The surface that the binder covered on bacterial acylphosphatase was built mostly from loops. One loop presented a glycine, a valine and a tryptophan, another a proline, a glutamate and a leucine, and several arginines added positive charge to this largely nonpolar patch. The binder was a 70-residue minibinder that lay across it with two helices.

Target sequence: MKKHFKIKITGRVQGVWYRGSMQKKARQLGLSGFVRNETDGSVYAEAEGEEGKIKELVEWCRHGPELAKVEKVEVQEGAICEYMSFDILR

Starting binder sequence: MSLAEQIVMMLMELYRKIMHHIRRHEEHHHHHHHHHHDEDIRILKIIAKILKKILRRLIRELEAREEAAA

Folding the sequences together gives this model.
């Protein structure tokens, strides 16, 4: 069953290759969506695919790449958008 | 994935492994006092600091390039 989740990652998460690392992880899990930096210093993402795989991605998000210091991960279910790939947005 | 992005991913993995090794040694060092390996860990810490500086610069350049392309 395809699901859609919105993910907000707060902490020292910009300038640490978070977006690139998340894209690689999401693609490895077969997920589509996107990730971008927010002006408030957070990272925002949307992930679509199998719910179990989305949960795996969210668990990865709690740690992120080695240079990151993640303080909070907020997750909310949303409507399917039918993303075709997992992309880094601006 | 560009060559530069592949290099960043490889260097990030190397950095992660080095930091993991340093953290494990510091935990065991406090319990066992293994003085013979202190110089090796000091060298690894220096390498990790250099690698972190290289990574920060590469990430800054790649992310700036992506924003300019948008």
């Amino acid at each position: 069953m395809k699901k859609h989740f919105k993910i907000k990652i707060t902490g020292r998460v910009q300038g640490v290759w978070y977006r690139g690392s998340m894209q690689k992880k999401a693609r490895q899990l077969g997920l589509s969506g996107f990730v971008r930096n927010e002006t408030d210093g957070s990272v925002y993402a949307e992930a679509e695919g199998e719910e179990g795989k989305i949960k795996e991605l969210v668990e990865w998000c709690r740690h992120g790449p080695e240079l990151a210091k993640v303080e909070k991960v907020e997750v909310q279910e949303g409507a399917i958008c039918e993303y075709m790939s997992f992309d880094i947005l601006r | 994935m560009s060559l530069a992005e592949q290099i960043v991913m490889m260097l990030m993995e190397l950095y992660r492994k080095i930091m993991h090794h340093i953290r494990r040694h510091e935990e065991h060092h406090h319990h066992h006092h293994h003085h013979h390996h202190d110089e090796d860990i000091r060298i690894l810490k220096i390498i990790a600091k250099i690698l972190k500086k290289i990574l920060r610069r590469l990430i800054r350049e790649l992310e700036a390039r992506e924003e300019a392309a948008a």

All structures and binding outcomes described here were computed by a model that predicts structure, and none was measured.

At the start, target Trp17 was surrounded by Glu5, Val8 and Met9 from the binder's first helix and Ile59, Leu62 and Glu63 from its second. Target Leu67 met binder Met12, Tyr15 and Lys52, while the end of the binder reached target Arg19 and Arg90. Each design was made from, and compared with, the best one so far, called the baseline. All replacements were in the binder.

The first design combined p.Met19Val and p.Glu63Trp. Met19, in the first helix, had only grazed target Glu66, whereas Glu63 had rested against target Trp17 and formed a salt bridge with target Arg19. The pair was predicted to destabilize the complex greatly. The binder could no longer be placed with confidence, so there were no new contacts to read. A bulky indole may have crowded the target's tryptophan loop, though the effects of the two replacements could not be separated.

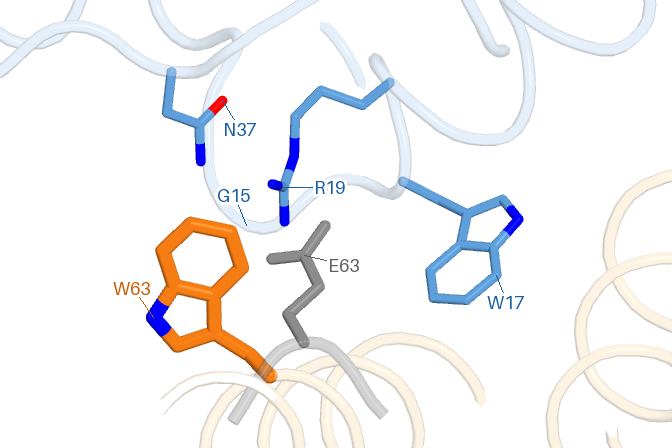
The site of p.Glu63Trp, with the old side chain in gray, the new one in orange, and target Gly15, Trp17, Arg19 and Asn37 in blue. Each close-up shows one of several predicted models, with close polar atoms joined by dashes; the text follows the consensus of the predictions, so the two can differ.

Next came p.Ile59Leu and p.Glu66Phe, both in the second helix. Ile59 had fitted against target Gly15, Val16 and Trp17, and binder Glu66 had held target Arg90 through packing, a salt bridge and a backbone hydrogen bond. The prediction was a destabilized complex. No reliable arrangement of the chains emerged. Phenylalanine could not have kept the charge pairing, and leucine may have fitted the loop less well, so either could have contributed.

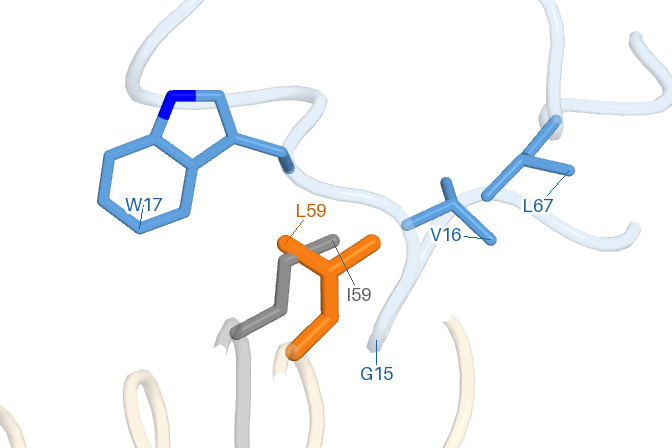
Binder p.Ile59Leu beside target Gly15, Val16, Trp17 and Leu67.

A proline entered each helix with p.Val8Pro and p.Glu67Pro. Val8 had leaned on target Trp17, and Glu67 had just brushed target Arg19. Together they were predicted to destabilize the complex. Pro8 still met Trp17 and Pro67 lightly touched target Arg90, but binder Met9 lost Trp17 and binder Ala70 lost Arg90. New contacts from binder Met1 to target Lys24 and binder Leu55 to target Leu67 did not compensate. Proline lacks the amide hydrogen that a helix uses for backbone bonding, so one or both helices may have been distorted.

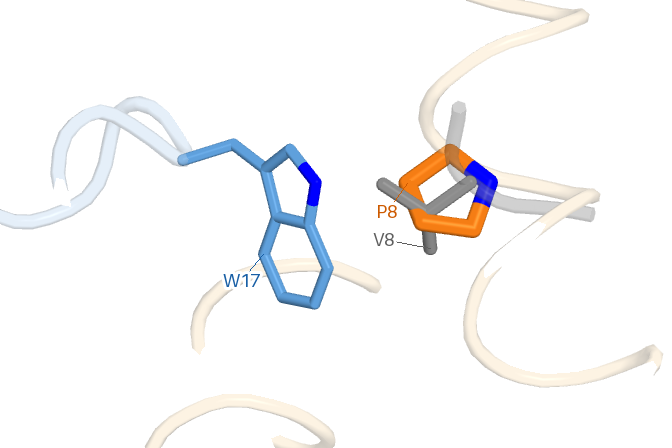
Binder p.Val8Pro next to target Trp17.

The following design carried p.Ile59Leu alone, at the residue that had covered target Gly15, Val16 and Trp17. This replacement was predicted to destabilize the complex, and it left the binder's placement uncertain. Leucine has the same atoms as isoleucine but branches one carbon farther from the backbone, which suggested that the loop was sensitive to shape as well as hydrophobicity.

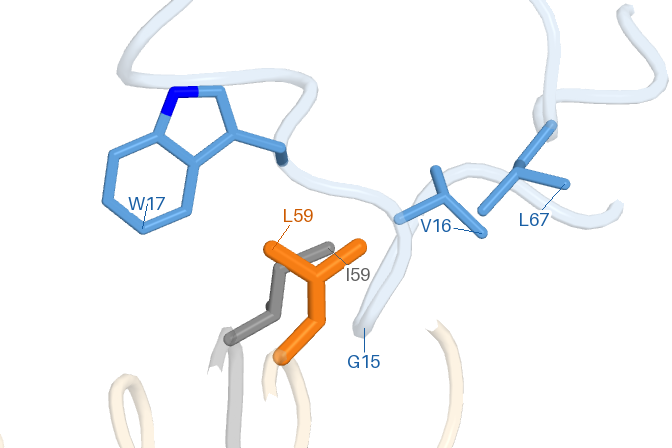
Target Gly15, Val16, Trp17 and Leu67 around the site of p.Ile59Leu.

In the first helix, p.Tyr15Leu replaced an aromatic ring that had lain against target Glu66 and Leu67. The change was predicted to stabilize the complex, and this design became the baseline. Leu15 kept both partners, while binder Met19 settled onto target Glu66 and binder Arg56 onto target Leu67. The smaller nonpolar side chain probably let its neighbours close in around that loop.

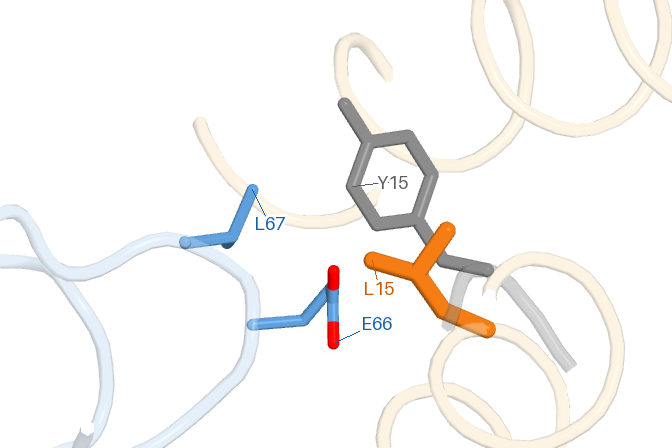
Binder p.Tyr15Leu facing target Glu66 and Leu67.

With Leu15 in place, p.Arg23Met was paired with p.Ile59Ala. Arg23, in the first helix, had formed a salt bridge with target Glu66, and Ile59 had spanned target Gly15 to Trp17. Destabilization of the complex was the predicted result. Met23 found no lasting partner, Ala59 kept Val16 and Trp17 but lost Gly15, and binder Arg56 left target Leu67. Binder Met12 gained target Pro65, and binder Glu63 gained a hydrogen bond to the Trp17 backbone. The missing charge pair, the thinner cover on the loop, or both may have outweighed those gains.

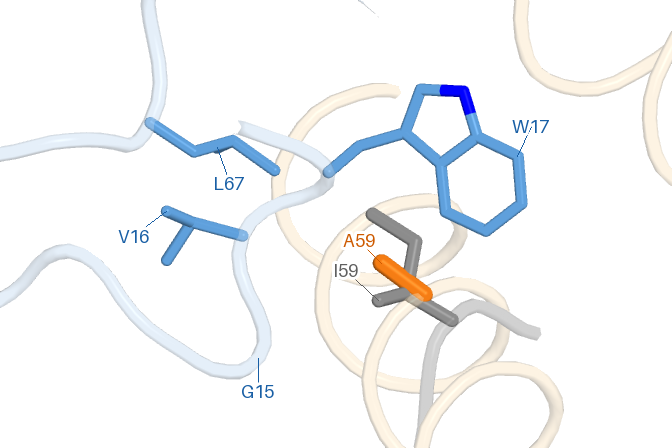
The p.Ile59Ala replacement with target Gly15, Val16, Trp17 and Leu67.

The replacement p.Val8Ser put a small polar group where valine had pressed on target Trp17. It was predicted to destabilize the complex. Ser8 still touched the tryptophan, binder Glu63 added contact with target Gly15 and a hydrogen bond to the Trp17 backbone, and binder Ala70 made a backbone hydrogen bond to target Arg90. These contacts did not explain the result, although serine plausibly offered the indole too little nonpolar surface.

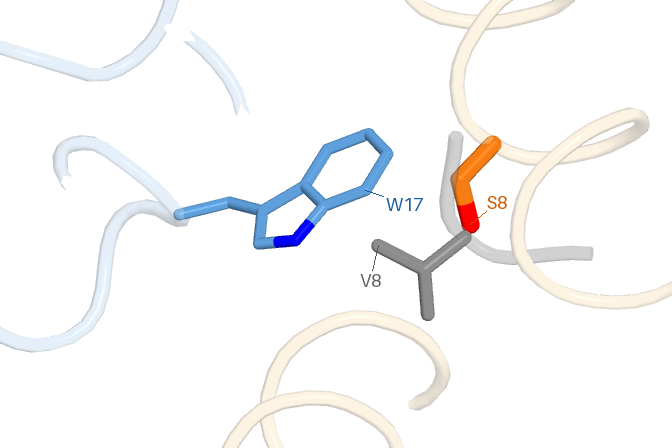
Target Trp17 beside binder p.Val8Ser.

On the Leu15 baseline, p.Ile59Leu again replaced the isoleucine lying over target Gly15, Val16 and Trp17. The model predicted that it would destabilize the complex. This time the contacts could be read: Leu59 reached Val16 and Trp17 but missed Gly15, and binder Glu63 lost its salt bridge to target Arg19. Glycine leaves its backbone open to close approach, and isoleucine's branching may have suited that spot better.

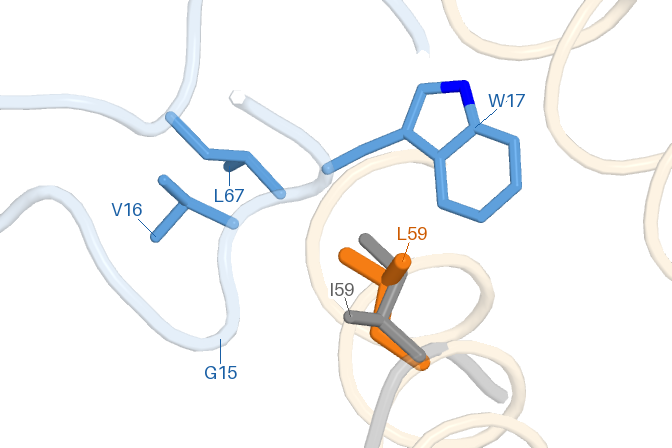
Binder p.Ile59Leu shown against target Gly15, Val16, Trp17 and Leu67.

Another design joined p.Glu13Tyr in the first helix to p.Leu62Met in the second. Glu13 had made glancing contact with target Lys24, and Leu62 had flanked target Trp17. The combination was predicted to destabilize the complex. Tyr13 had no consistent contact with the target, Met62 stayed on Trp17, and binder Met12 picked up target Pro65. The contacts offered no clear cause, though holding a flexible methionine still or removing a negative charge near the lysine might have carried a cost.

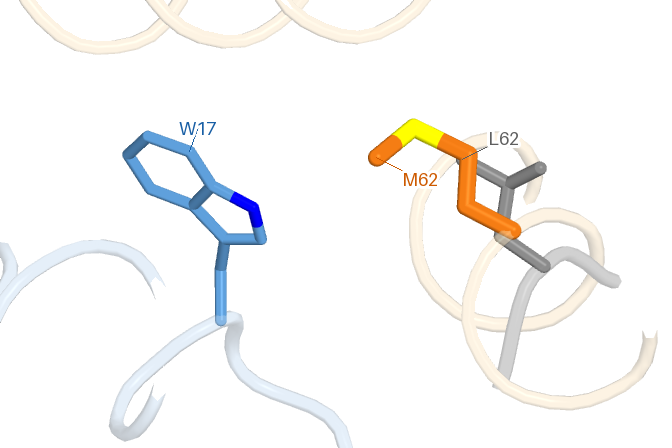
The p.Leu62Met replacement alongside target Trp17.

With p.Leu15Trp, a double ring took the place of the leucine that had touched target Glu66 and Leu67. A strongly destabilized complex was predicted. Trp15 met the same residues, but the contacts of binder Met19 with target Glu66 and binder Arg56 with target Leu67 disappeared. These were the very contacts that had arrived with leucine, which supported the inference that a large ring here, whether tyrosine or tryptophan, held the neighbours away from the target.

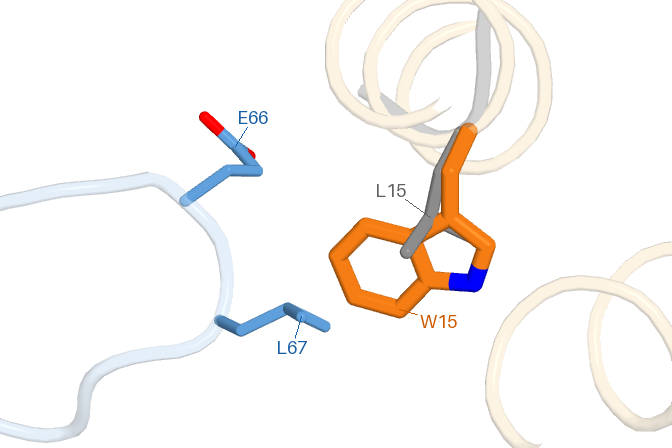
Binder p.Leu15Trp with target Glu66 and Leu67, the old binder superimposed on the new pose.

The replacement p.Glu63Asn shortened and neutralized a side chain that, in this baseline, had hydrogen-bonded to the backbone of target Gly15 and paired with target Arg19. Predicted stability was essentially unchanged, and the baseline was kept. Asn63 only skimmed Gly15, and binder Met12 gained target Pro65. The salt bridge apparently contributed little, as often happens when water competes for charged groups. Its loss alone was therefore an unlikely explanation for the earlier result with Trp63 and Val19.

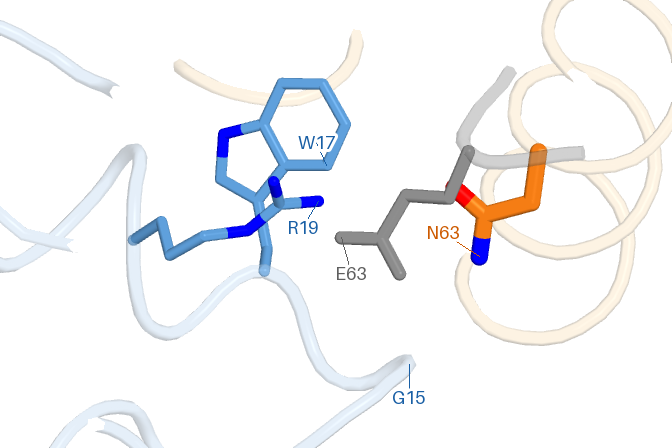
Binder p.Glu63Asn near target Gly15, Trp17 and Arg19.

At the binder's tip, beyond the second helix, p.Ala70Trp replaced an alanine in faint contact with target Arg90. It was predicted neither to stabilize nor to destabilize the complex appreciably, and was not carried forward. Trp70 made no persistent contact, probably because a mobile chain end could leave the ring in solvent.

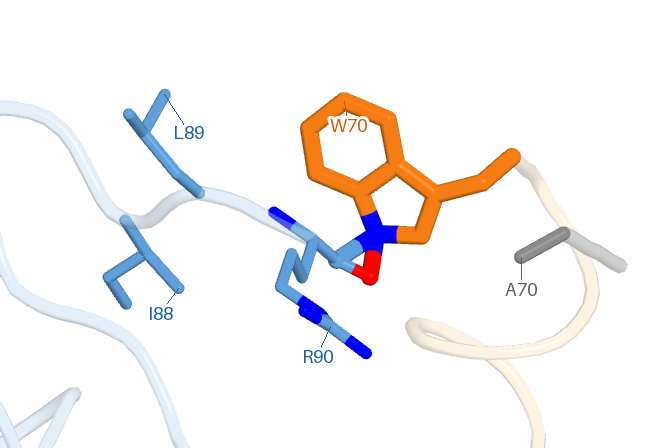
The site of p.Ala70Trp with target Ile88, Leu89 and Arg90.

The second helix then received p.Ile59Tyr and p.Glu63Leu. Ile59 had sat on target Gly15, Val16 and Trp17, and Glu63 had engaged the Gly15 backbone and target Arg19. In the prediction, the pair destabilized the complex. Tyr59 kept Gly15 and Trp17 but lost Val16, and Leu63 had no stable partner. Binder Glu5 and Met9 came off Trp17, binder Met12 traded target Leu67 for Pro65, and binder Leu55 gained a backbone hydrogen bond to Trp17. Since losing the glutamate had been tolerated with asparagine, a shift forced by the larger tyrosine seemed plausible, but this design did not isolate it.

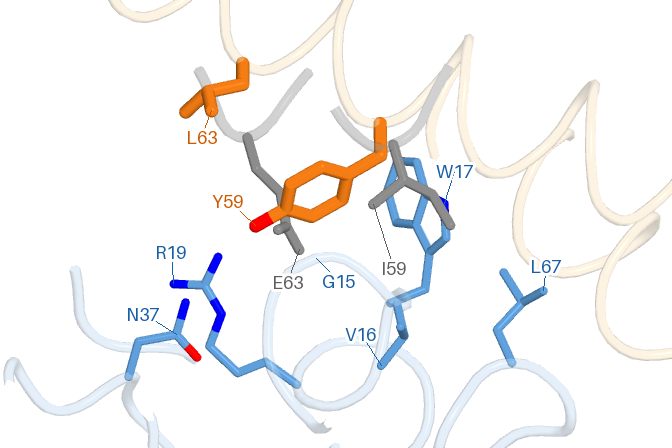
Binder p.Ile59Tyr and p.Glu63Leu among target Gly15, Val16, Trp17, Arg19 and Leu67.

A small branched side chain came in with p.Ala70Val, where alanine had grazed target Arg90. The complex was predicted to be about as stable as before, so alanine stayed. Like tryptophan, valine found no steady hold on the target, suggesting that this position mattered little.

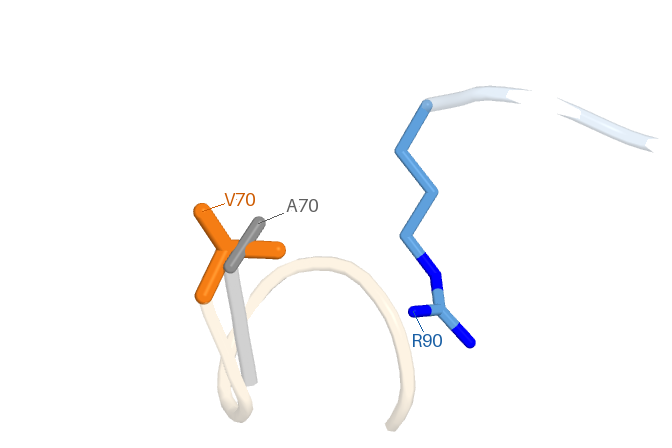
Binder p.Ala70Val and target Arg90.

In the first helix, p.Met12Trp replaced a methionine that, in the baseline, had bridged target Trp17 and Leu67. It was predicted to destabilize the complex severely. The model gave no trustworthy placement for the binder. A slender, flexible side chain could presumably fit between the two target loops where a rigid indole could not.

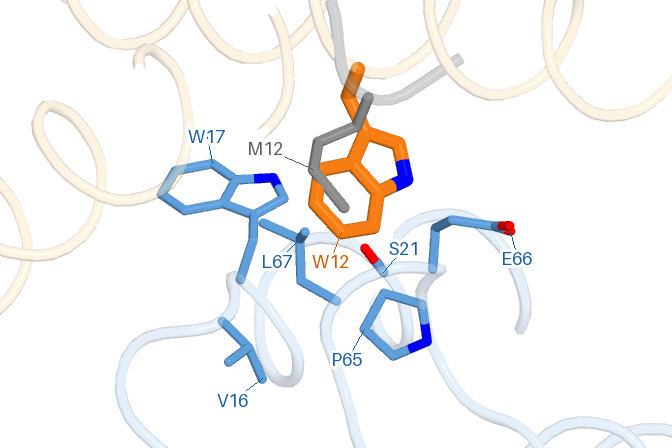
The p.Met12Trp replacement amid target Val16, Trp17, Ser21, Pro65, Glu66 and Leu67.

Near the end of the second helix, p.Glu67Asp removed one methylene from a glutamate that had no regular contact with the target in the baseline. The replacement was predicted to stabilize the complex and joined Leu15 in a new baseline. Asp67 formed salt bridges with both target Arg19 and Arg90. Because the charge was the same, the benefit probably came from geometry, with the shorter side chain holding its carboxylate within reach of both arginines.

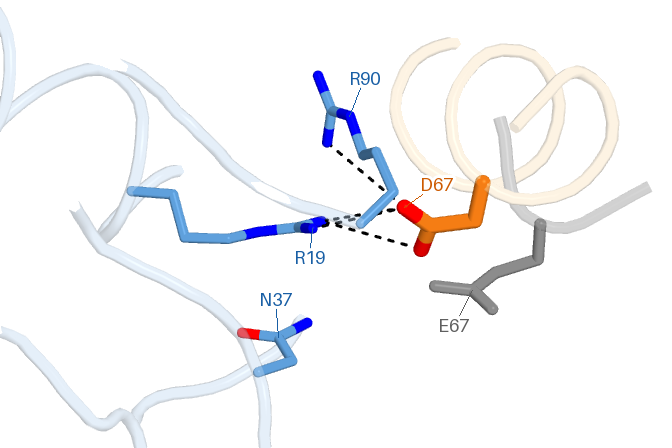
Binder p.Glu67Asp with target Arg19, Asn37 and Arg90.

The next design combined p.Met9Val and p.Glu66Gln. Met9 had lain against target Trp17 and Lys24, and binder Glu66 had rested on target Arg90 and formed a salt bridge with it. Stabilization of the complex was predicted, and both replacements entered the baseline. Val9 only brushed Trp17, while Gln66 stayed against Arg90 and hydrogen-bonded to it. With Asp67 already pairing with that arginine, a neutral amide may have kept a polar contact while easing repulsion between adjacent acids. Neither replacement was tested alone, however, so neither could be given the credit.

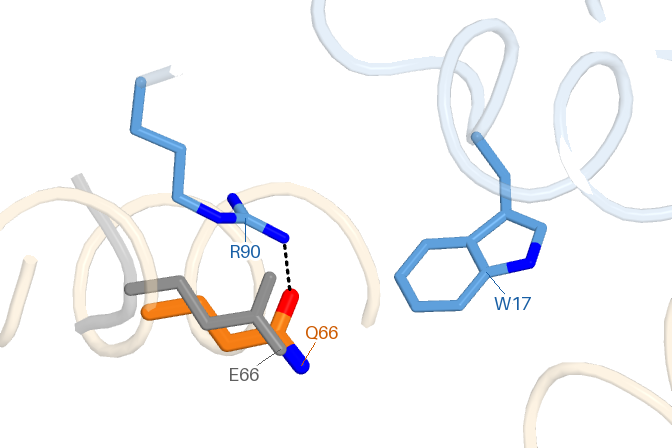
Binder p.Glu66Gln near target Trp17 and Arg90.

The replacement p.Asp67Tyr put an aromatic ring in place of the carboxylate that had linked target Arg19 and Arg90. It was predicted to destabilize the complex. Tyr67 lay against both arginines and target Ile88, but the salt bridges were gone. Broader contact seemed a poor substitute for a well-placed negative charge.

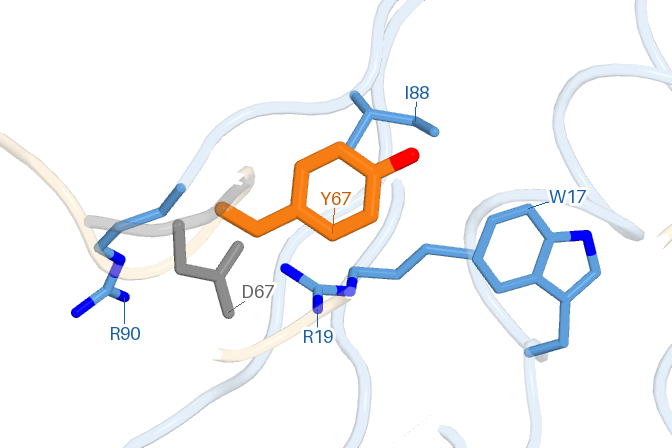
The p.Asp67Tyr replacement with target Trp17, Arg19, Ile88 and Arg90.

The best design overall thus carried p.Met9Val, p.Tyr15Leu, p.Glu66Gln and p.Glu67Asp. Together these were predicted to stabilize the complex greatly relative to the start, and the interface was modelled with confidence.

Final binder sequence: MSLAEQIVVMLMELLRKIMHHIRRHEEHHHHHHHHHHDEDIRILKIIAKILKKILRRLIRELEARQDAAA

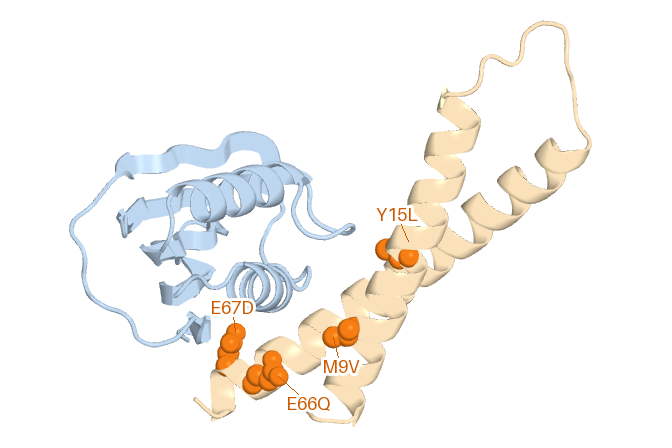
The whole final complex, with the target in pale blue, the binder in pale orange and the side chains that differ from the start as orange spheres.

The predictions favored a binder that fitted medium-sized nonpolar side chains around target Trp17 and Leu67. Binder Val8, Ile59 and Leu62 enclosed the tryptophan, and only isoleucine, of the residues tried at position 59, was seen to cover target Gly15, Val16 and Trp17 together. Binder Met12 and Leu15 served the other loop, where leucine appeared to leave room for binder Met19 and Arg56 to make contact. At the charged edges, the favored design had binder Asp67 pairing with target Arg19 and Arg90, binder Gln66 (introduced together with Val9) hydrogen-bonding to Arg90, and binder Arg23 paired with target Glu66. Binder position 70 tolerated both replacements tried, and position 63 tolerated asparagine. The predictions argued against large rings at binder positions 12, 15 and 67, serine at 8 and even leucine at 59. Less certainly, because these came in paired replacements, they also argued against rings at 59 and 63 and prolines within the helices.